The target is an SCP2 domain-containing protein from an Actinomycetes bacterium.

Target sequence: MKLLSDEWLAFVSEQAAALPRSEGASLVMQHVVSGSPSGKVQCWVELRDGELVDLAVGKRADATCTITWTYEDALAALRGADLDVAFMRGRLKLDGDYRSFMYDLRPVFASPEGQALLAAVRSVTED

Starting minibinder sequence: NPEEDDEEDKKFHEEVEKLVDGADDEESAKKLIIKLMETMAKELEDEEIKEAAKEFIDNLKDGEANVQDGEIALVLINRALR

Folding the sequences together gives this model.
């Protein structure tokens, strides 16, 4: 599957059903991704207490946080590149309510269920 | 432990914000962040993170990173020191 394709997003949505509840992990996060095979791609994710409400291509005017990065850097992150290092090197930019990203989402992805999600998504994602 | 790390990160973040809020202007805030980051980075054992901190300092000086990015970066370096 191509990263951020409709097929890929559907797979991520399906796998996200296994994530545990996480009280307070509620946000709408916008992704802006440049340098994809189709050029610039935008998608958004909505979480409510750690549960996926929706994930889709497009813009959400009510997004509380925006992450801006390249397609290659997003692939590298999925393959295990350190996001903290990437941030400090200017590979990704955080705008808006970055605290929700740092403090609400990081524990979700650090959990065993979050790691299983990332591994499953990585296994189906084309280079 | 991610939850314990988050609590420490929040406490440290608040301390950094107080320091930065005490600065007279953006350039003074950037100088405080750079000085603190250089001091903390000397204690890092991980060469990749240490090199990333050096690159971040350049980005602050060049205007590619802002004060809030600097506060975030300091939190990340502090976590790496634990």
């Amino acid at each position: 599957m191509k990263l951020l394709s409709d097929e890929w997003l559907a797979f991520v949505s399906e796998q996200a059903a296994a994530l545990p509840r996480s009280e307070g992990a509620s946000l709408v996060m916008q992704h802006v991704v440049s340098g994809s095979p189709s050029g610039k791609v935008q998608c958004w994710v909505e979480l409510r207490d750690g549960e996926l409400v929706d994930l889709a291509v497009g813009k959400r005017a009510d997004a509380t946080c925006t992450i801006t990065w390249t397609y290659e850097d997003a692939l590298a992150a999925l393959r295990g590149a350190d996001l903290d290092v990437a941030f400090m090197r200017g590979r990704l930019k955080l705008d808006g309510d970055y605290r929700s990203f740092m403090y609400d989402l990081r524990p979700v992805f650090a959990s065993p269920e979050g790691q299983a999600l990332l591994a499953a998504v990585r296994s189906v994602t084309e280079d | 432990n991610p939850e314990e790390d988050d609590e420490e990160d929040k406490k440290f973040h608040e301390e950094v914000e107080k320091l930065v809020d005490g600065a007279d202007d953006e350039e003074s805030a950037k100088k405080l962040i750079i000085k603190l980051m250089e001091t903390m980075a000397k204690e890092l054992e991980d060469e990749e993170i240490k090199e990333a901190a050096k690159e971040f300092i350049d980005n602050l000086k060049d205007g590619e990173a802002n004060v809030q990015d600097g506060e975030i970066a300091l939190v990340l370096i502090n976590r790496a020191l634990r």

Every structure and binding outcome described here comes from prediction, and none has been measured.

What happens when the starting binder receives p.His13Leu/p.Leu76His? The pair is predicted to diminish binding sharply and is dropped. In binder helix 1, His13 packs against target Tyr98 and hydrogen-bonds to target Tyr103, whereas leucine loses both contacts and rests on target Arg99. In helix 4, His76 keeps the leucine's contact with target Asp84 and adds a hydrogen bond to it. Losing the link to Tyr103 is a plausible cause, but the two mutations cannot be judged separately.

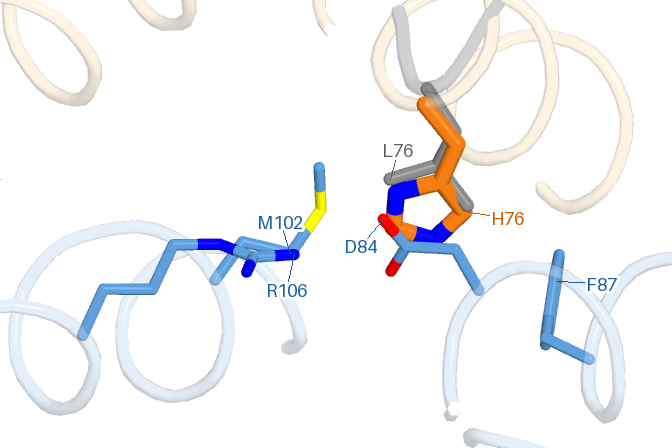
The p.Leu76His site near target Asp84, Phe87, Met102 and Arg106, with the old side chain in gray, the new one in orange and target residues in blue. Each close-up shows one of several predicted models, with close polar atoms joined by dashes; only those that persist from model to model count as bonds in the text.

How does p.Glu71Ile/p.Ile72Phe, in binder helix 4, compare with the starting design? It is predicted to boost binding and becomes the running best. Glu71 only grazes target Tyr98, and Ile71 has no lasting target contact. Ile72 sits against target Phe87, Tyr98 and Met102; phenylalanine keeps all three and also reaches Leu94 and Phe101. Elsewhere, binder Asp69 gains a hydrogen bond to Tyr98, Asp9 meets Met102, and His13 shifts from Tyr98 to target Arg99. A broad aromatic ring probably fills this hydrophobic patch more completely, although Ile71 may also contribute. Both mutations are carried forward.

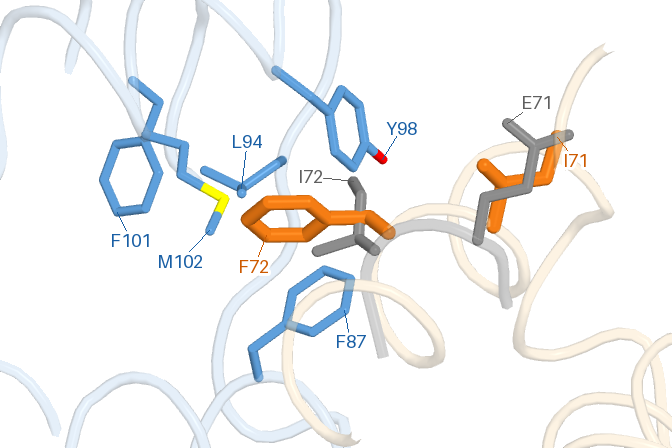
The p.Glu71Ile/p.Ile72Phe sites with target Phe87, Leu94, Tyr98, Phe101 and Met102.

What does p.Glu55Gln/p.Ala73Pro do to the running best? This variant is computed to be strongly unfavorable. In binder helix 3, neutral Gln55 still lies against target Arg89 but cannot keep the glutamate's salt bridge. In helix 4, Pro73 adds target Phe87 to the alanine's contact with Met88. Binder Leu76 moves from target Met102 to Met88, while Asp9 and Gln68 lose packing contacts. Proline lacks a backbone amide hydrogen and may distort the helix, but this variant cannot separate that effect from the lost charge.

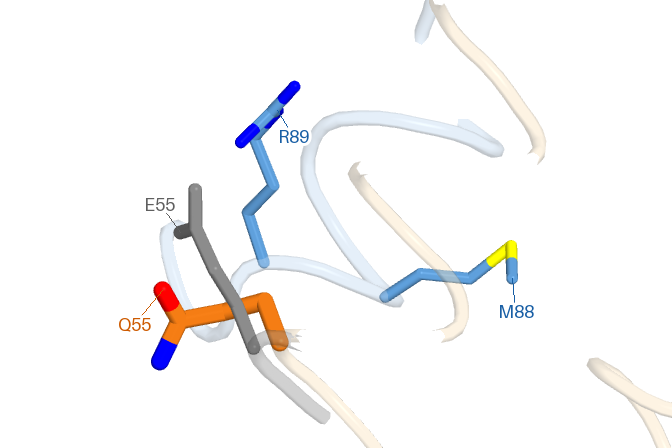
The p.Glu55Gln site with target Met88 and Arg89.

Does p.Asp25Gly, in a binder loop, make a difference? Predicted binding stays about level, so the running best stands. Neither aspartate nor glycine keeps contact with the target, which probably explains why removing the charge and loosening the backbone matter so little.

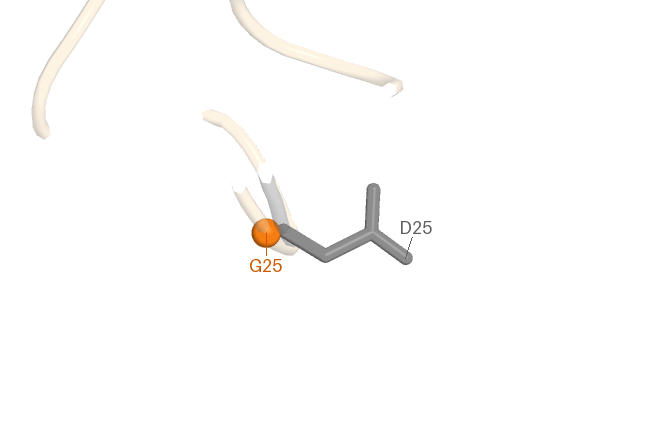
The p.Asp25Gly site, with no target residue close enough to be drawn.

And p.Asn1Ser, at the binder's amino terminus? It is computed to be neutral and is not kept. One small polar residue replaces another, and neither has a steady partner on the target.

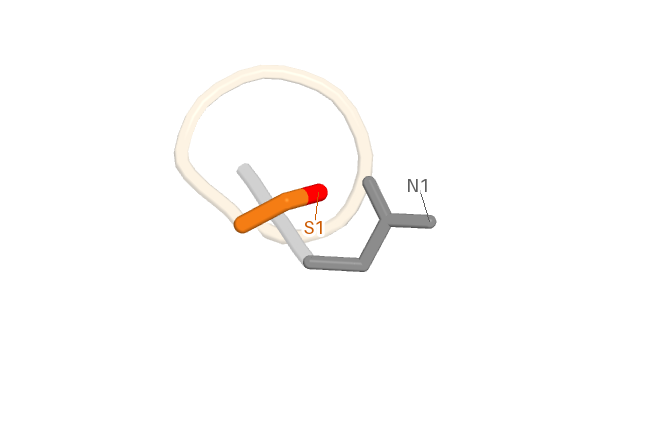
The p.Asn1Ser site, with no target residue near enough to show.

What comes of p.Asn59Tyr in binder helix 3? Binding is predicted to remain much the same, and the mutation is set aside. Asn59 only brushes target Met88, Arg89 and Gly90. The longer tyrosine packs against Arg89 and hydrogen-bonds to its backbone, while binder Phe56 picks up target Phe87. The contacts do not explain the flat result, which is a reminder that added contacts need not improve a design.

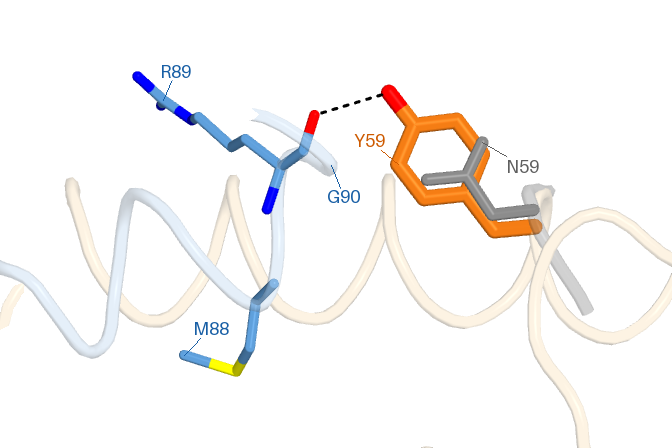
The p.Asn59Tyr site with target Met88, Arg89 and Gly90.

How does the binder respond to p.Ile77Val in helix 4? The computed effect is negligible, leaving the running best in place. Valine is one carbon smaller but still branched and hydrophobic, and it rests on target Met88 as isoleucine does. That extra carbon appears dispensable.

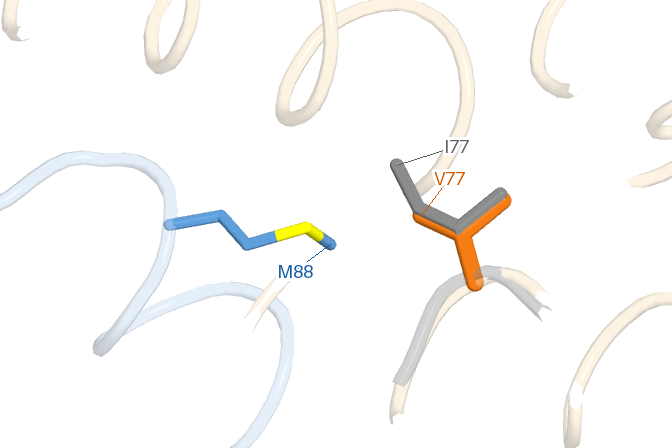
The p.Ile77Val site with target Met88.

What about p.Glu64Gln, in the loop before binder helix 4? This too is predicted to leave binding about where it is, and it is not adopted. Glu64 makes a backbone hydrogen bond with target Lys93, which Gln64 only skims. Meanwhile, binder Glu51 gains a salt bridge to target Arg89. Either the loop contact is worth little or the new bridge offsets it.

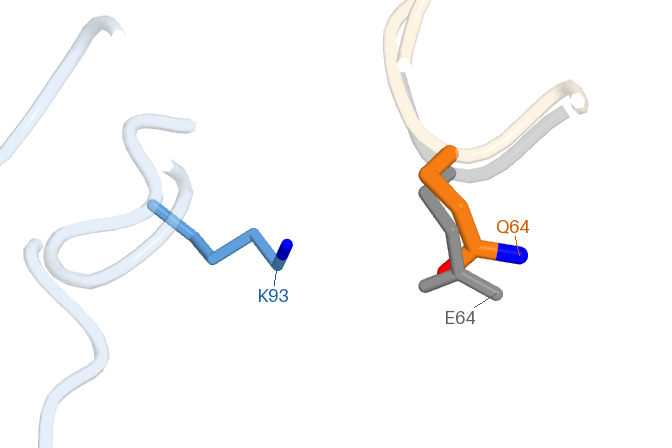
The p.Glu64Gln site with target Lys93.

Where does p.Asn59Glu/p.Leu76Gln lead? The pair is computed to be roughly neutral and goes no further. Binder Glu59 replaces the asparagine's glancing contacts with a salt bridge to target Lys93. Binder Gln76 retains target Asp84 and Met102 but gives up the leucine's contact with Phe87.

The interface also shifts elsewhere. Binder Lys10 forms a salt bridge with target Asp104, and His13 hydrogen-bonds to target Arg99. Against that, binder Asp6 comes near the like charge of Asp104, Asp9 leaves target Met102, and Phe72 loses target Leu94 and Phe101. Polar gains may be balancing weaker hydrophobic packing.

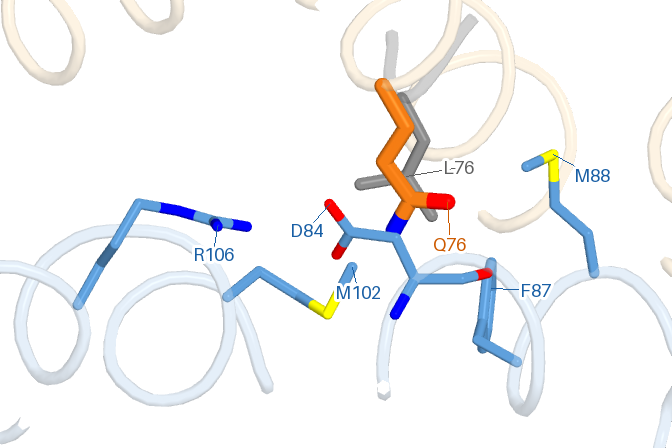
The p.Leu76Gln site with target Asp84, Phe87, Met88, Met102 and Arg106.

Is anything changed by p.Gln68Thr in binder helix 4? Predicted binding hardly moves, so glutamine stays. Gln68 packs against target Tyr98 and hydrogen-bonds to the backbone of target Gly96. The shorter threonine keeps only the packing, suggesting that this hydrogen bond contributes little.

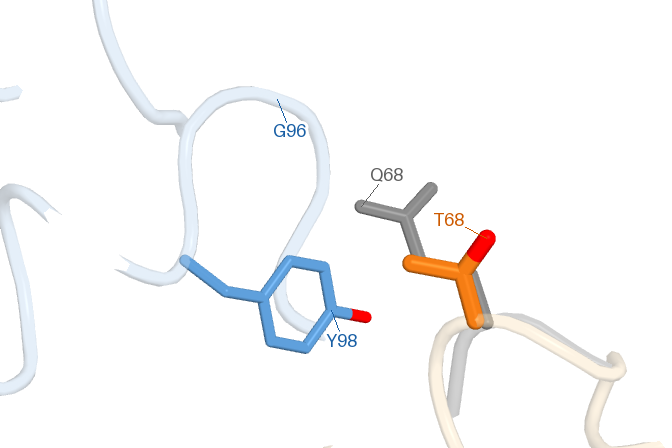
The p.Gln68Thr site with target Gly96 and Tyr98.

What is the effect of p.Phe56Trp in binder helix 3? It is predicted to diminish binding greatly and is rejected. Both rings pack against target Met88, so the contacts do not account for the drop. The larger indole may fit poorly between the binder's helices and the target. Whatever the reason, this single mutation shows that the prediction is sensitive to which aromatic residue occupies position 56.

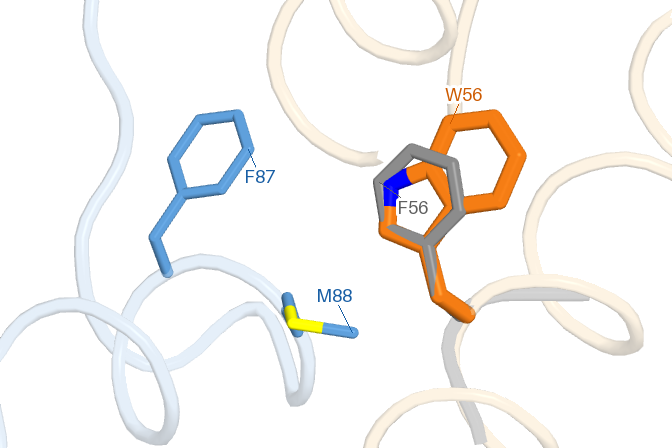
The p.Phe56Trp site with target Phe87 and Met88.

How does p.Phe72Leu/p.Leu76Lys fare in binder helix 4? It is computed to be unfavorable and is discarded. Leu72 touches target Phe87, Tyr98 and Met102 but no longer reaches Leu94 or Phe101, leaving the same footprint as the original isoleucine. Lys76 forms a salt bridge with target Asp84 and stays on Phe87, but loses Met102.

Binder Asp6 and Asp9 also gain salt bridges to target Arg106, and Glu51 gains one to Arg89. However, binder Gln68 and Asp69 lose their links to Tyr98, and Asp9 leaves Met102. The new charge pairs apparently cannot make up for what is lost around the hydrophobic patch, though neither mutation can be blamed alone.

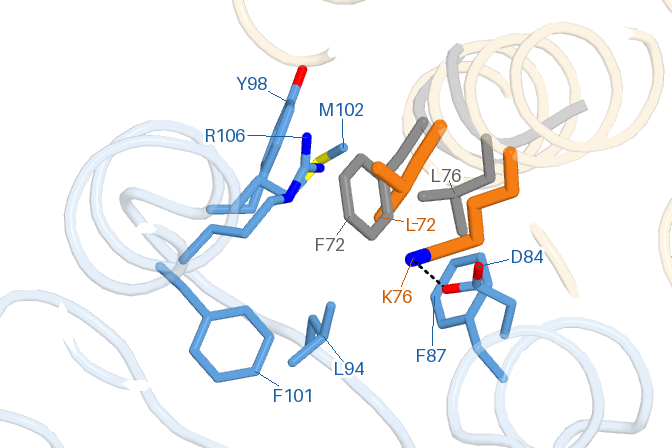
The p.Phe72Leu/p.Leu76Lys sites with target Asp84, Phe87, Leu94, Tyr98, Phe101, Met102 and Arg106.

What follows from p.Glu48Lys, a charge reversal in binder helix 3? No real change in binding is predicted, and the running best is retained. Glu48 leans on target Val85, while lysine makes only passing contact with Val85 and Arg89. The glutamate has no salt bridge to lose, which may be why either charge is tolerated.

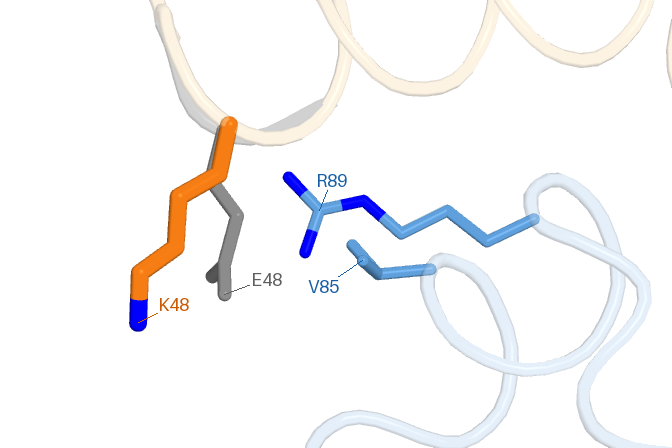
The p.Glu48Lys site with target Val85 and Arg89.

How does the design take p.Lys10Tyr/p.Phe72Tyr? The variant is computed to be about even with the running best and is not taken up. In binder helix 1, Tyr10 keeps the lysine's packing on target Tyr103, adds a backbone hydrogen bond with it, and reaches target Arg99. Binder Tyr72 preserves all the phenylalanine's contacts and hydrogen-bonds to target Arg106, while binder Arg79 loses target Met102. This fits the idea that the ring is what matters at position 72, with no evident net benefit from the added hydrogen bonds.

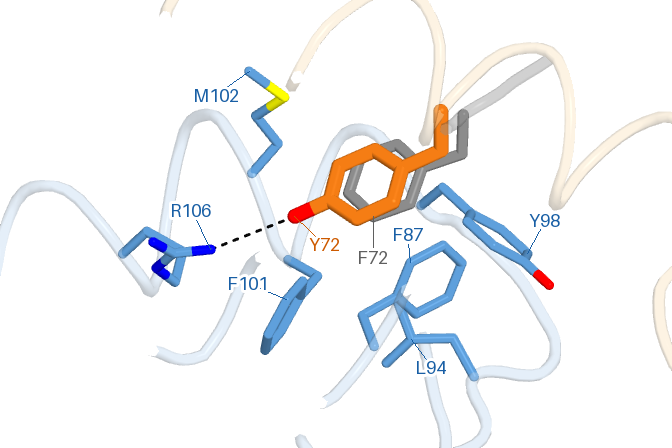
The p.Phe72Tyr site with target Phe87, Leu94, Tyr98, Phe101, Met102 and Arg106.

What does p.Glu55Gln/p.Glu64Met bring? Binding is predicted to be essentially unchanged, and neither mutation is kept. Binder Gln55 again packs against target Arg89 without a salt bridge. In the binder loop, Met64 loses the backbone hydrogen bond with target Lys93 and finds no other steady partner. Both polar links therefore seem expendable. Since Gln55 is tolerated here, proline becomes the likelier cause of the large drop with p.Glu55Gln/p.Ala73Pro.

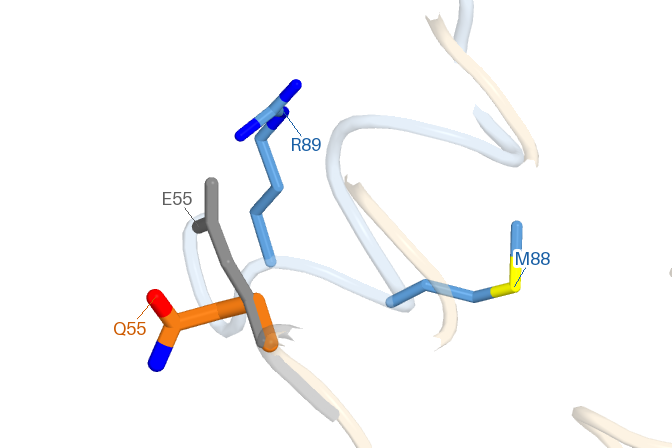
The p.Glu55Gln site with target Met88 and Arg89.

Does p.Glu14Asp, in binder helix 1, alter the picture? It is predicted to boost binding and is carried forward in the new running best. Glu14 scarcely meets target Arg99, whereas Asp14 forms a salt bridge with it, alongside the one from binder Glu17. Binder Asp9 loses its contact with target Met102. Because the charge is unchanged, the gain probably comes from geometry: the shorter, less flexible side chain may hold its carboxylate where the arginine can use it.

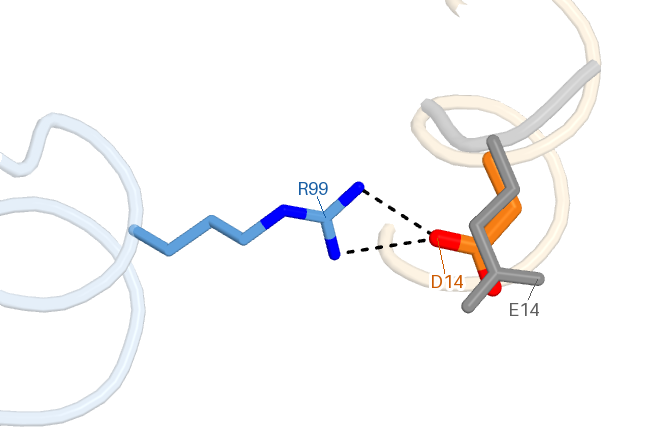
The p.Glu14Asp site with target Arg99.

What results when p.Ala52Gly/p.Ala73Arg is added to that design? The combination is computed to be unfavorable, so the running best holds. In binder helix 3, Ala52 nestles against target Val85 and Met88, but glycine only grazes Met88 and Arg89. In helix 4, Ala73 has just faint contact with target Phe87 and Met88, while arginine hydrogen-bonds to the Phe87 backbone and packs against Met88.

Binder Ile49 now meets Val85 and Met88, and Glu48 forms a salt bridge with Arg89. Yet binder Glu55 loses its packing on Arg89, Phe56 leaves Met88, and Glu64 loses its bond with target Lys93. Glycine may loosen its helix, or the bulky arginine may displace its neighbors, and this variant cannot tell which.

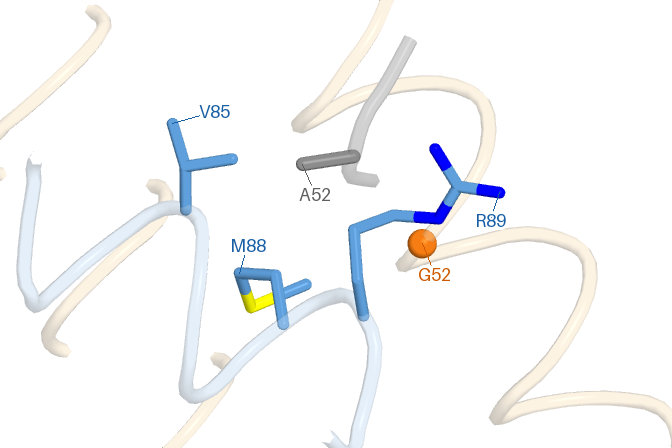
The p.Ala52Gly site with target Val85, Met88 and Arg89.

The best design overall carries p.Glu14Asp/p.Glu71Ile/p.Ile72Phe. It is predicted to bind far better than the starting design, and its interface is modelled with confidence.

Final sequence: NPEEDDEEDKKFHDEVEKLVDGADDEESAKKLIIKLMETMAKELEDEEIKEAAKEFIDNLKDGEANVQDGIFALVLINRALR

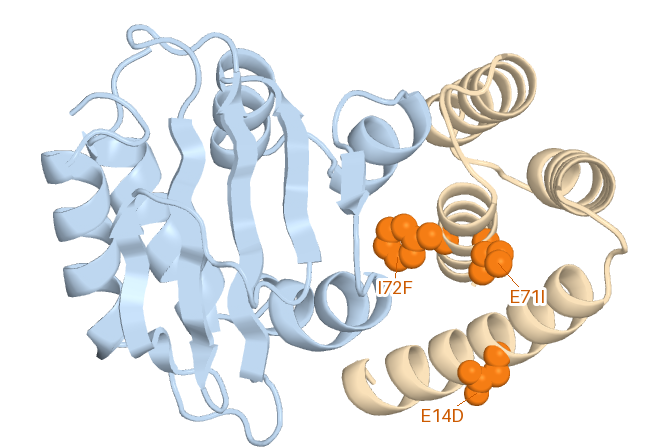
The final complex, with the target in pale blue, the binder in pale orange and the side chains that differ from the start as orange spheres.

The predictions favor an aromatic ring at binder position 72, phenylalanine or apparently tyrosine, spanning target Phe87, Leu94, Tyr98, Phe101 and Met102. Binder Gln68, Asp69 and Leu76 border that patch. Around target Val85 and Met88, they favor a close hydrophobic fit, with alanine at binder position 52, phenylalanine at 56, and isoleucine or valine at 77. Binder helix 1 supplies the polar side of the interface: Asp14 and Glu17 pair with target Arg99, His13 hydrogen-bonds to target Tyr103, and Asp6, Asp9 and Lys10 pack against that tyrosine.

Binder positions 1, 25, 48, 59, 64 and 68 tolerate the substitutions tried, and extra polar contacts often bring no computed gain. The predictions argue most directly against tryptophan at binder position 56. From paired mutations, they also advise caution about replacing His13, shrinking the ring at 72, putting histidine or lysine at 76, using glycine at 52, or placing proline or arginine at 73.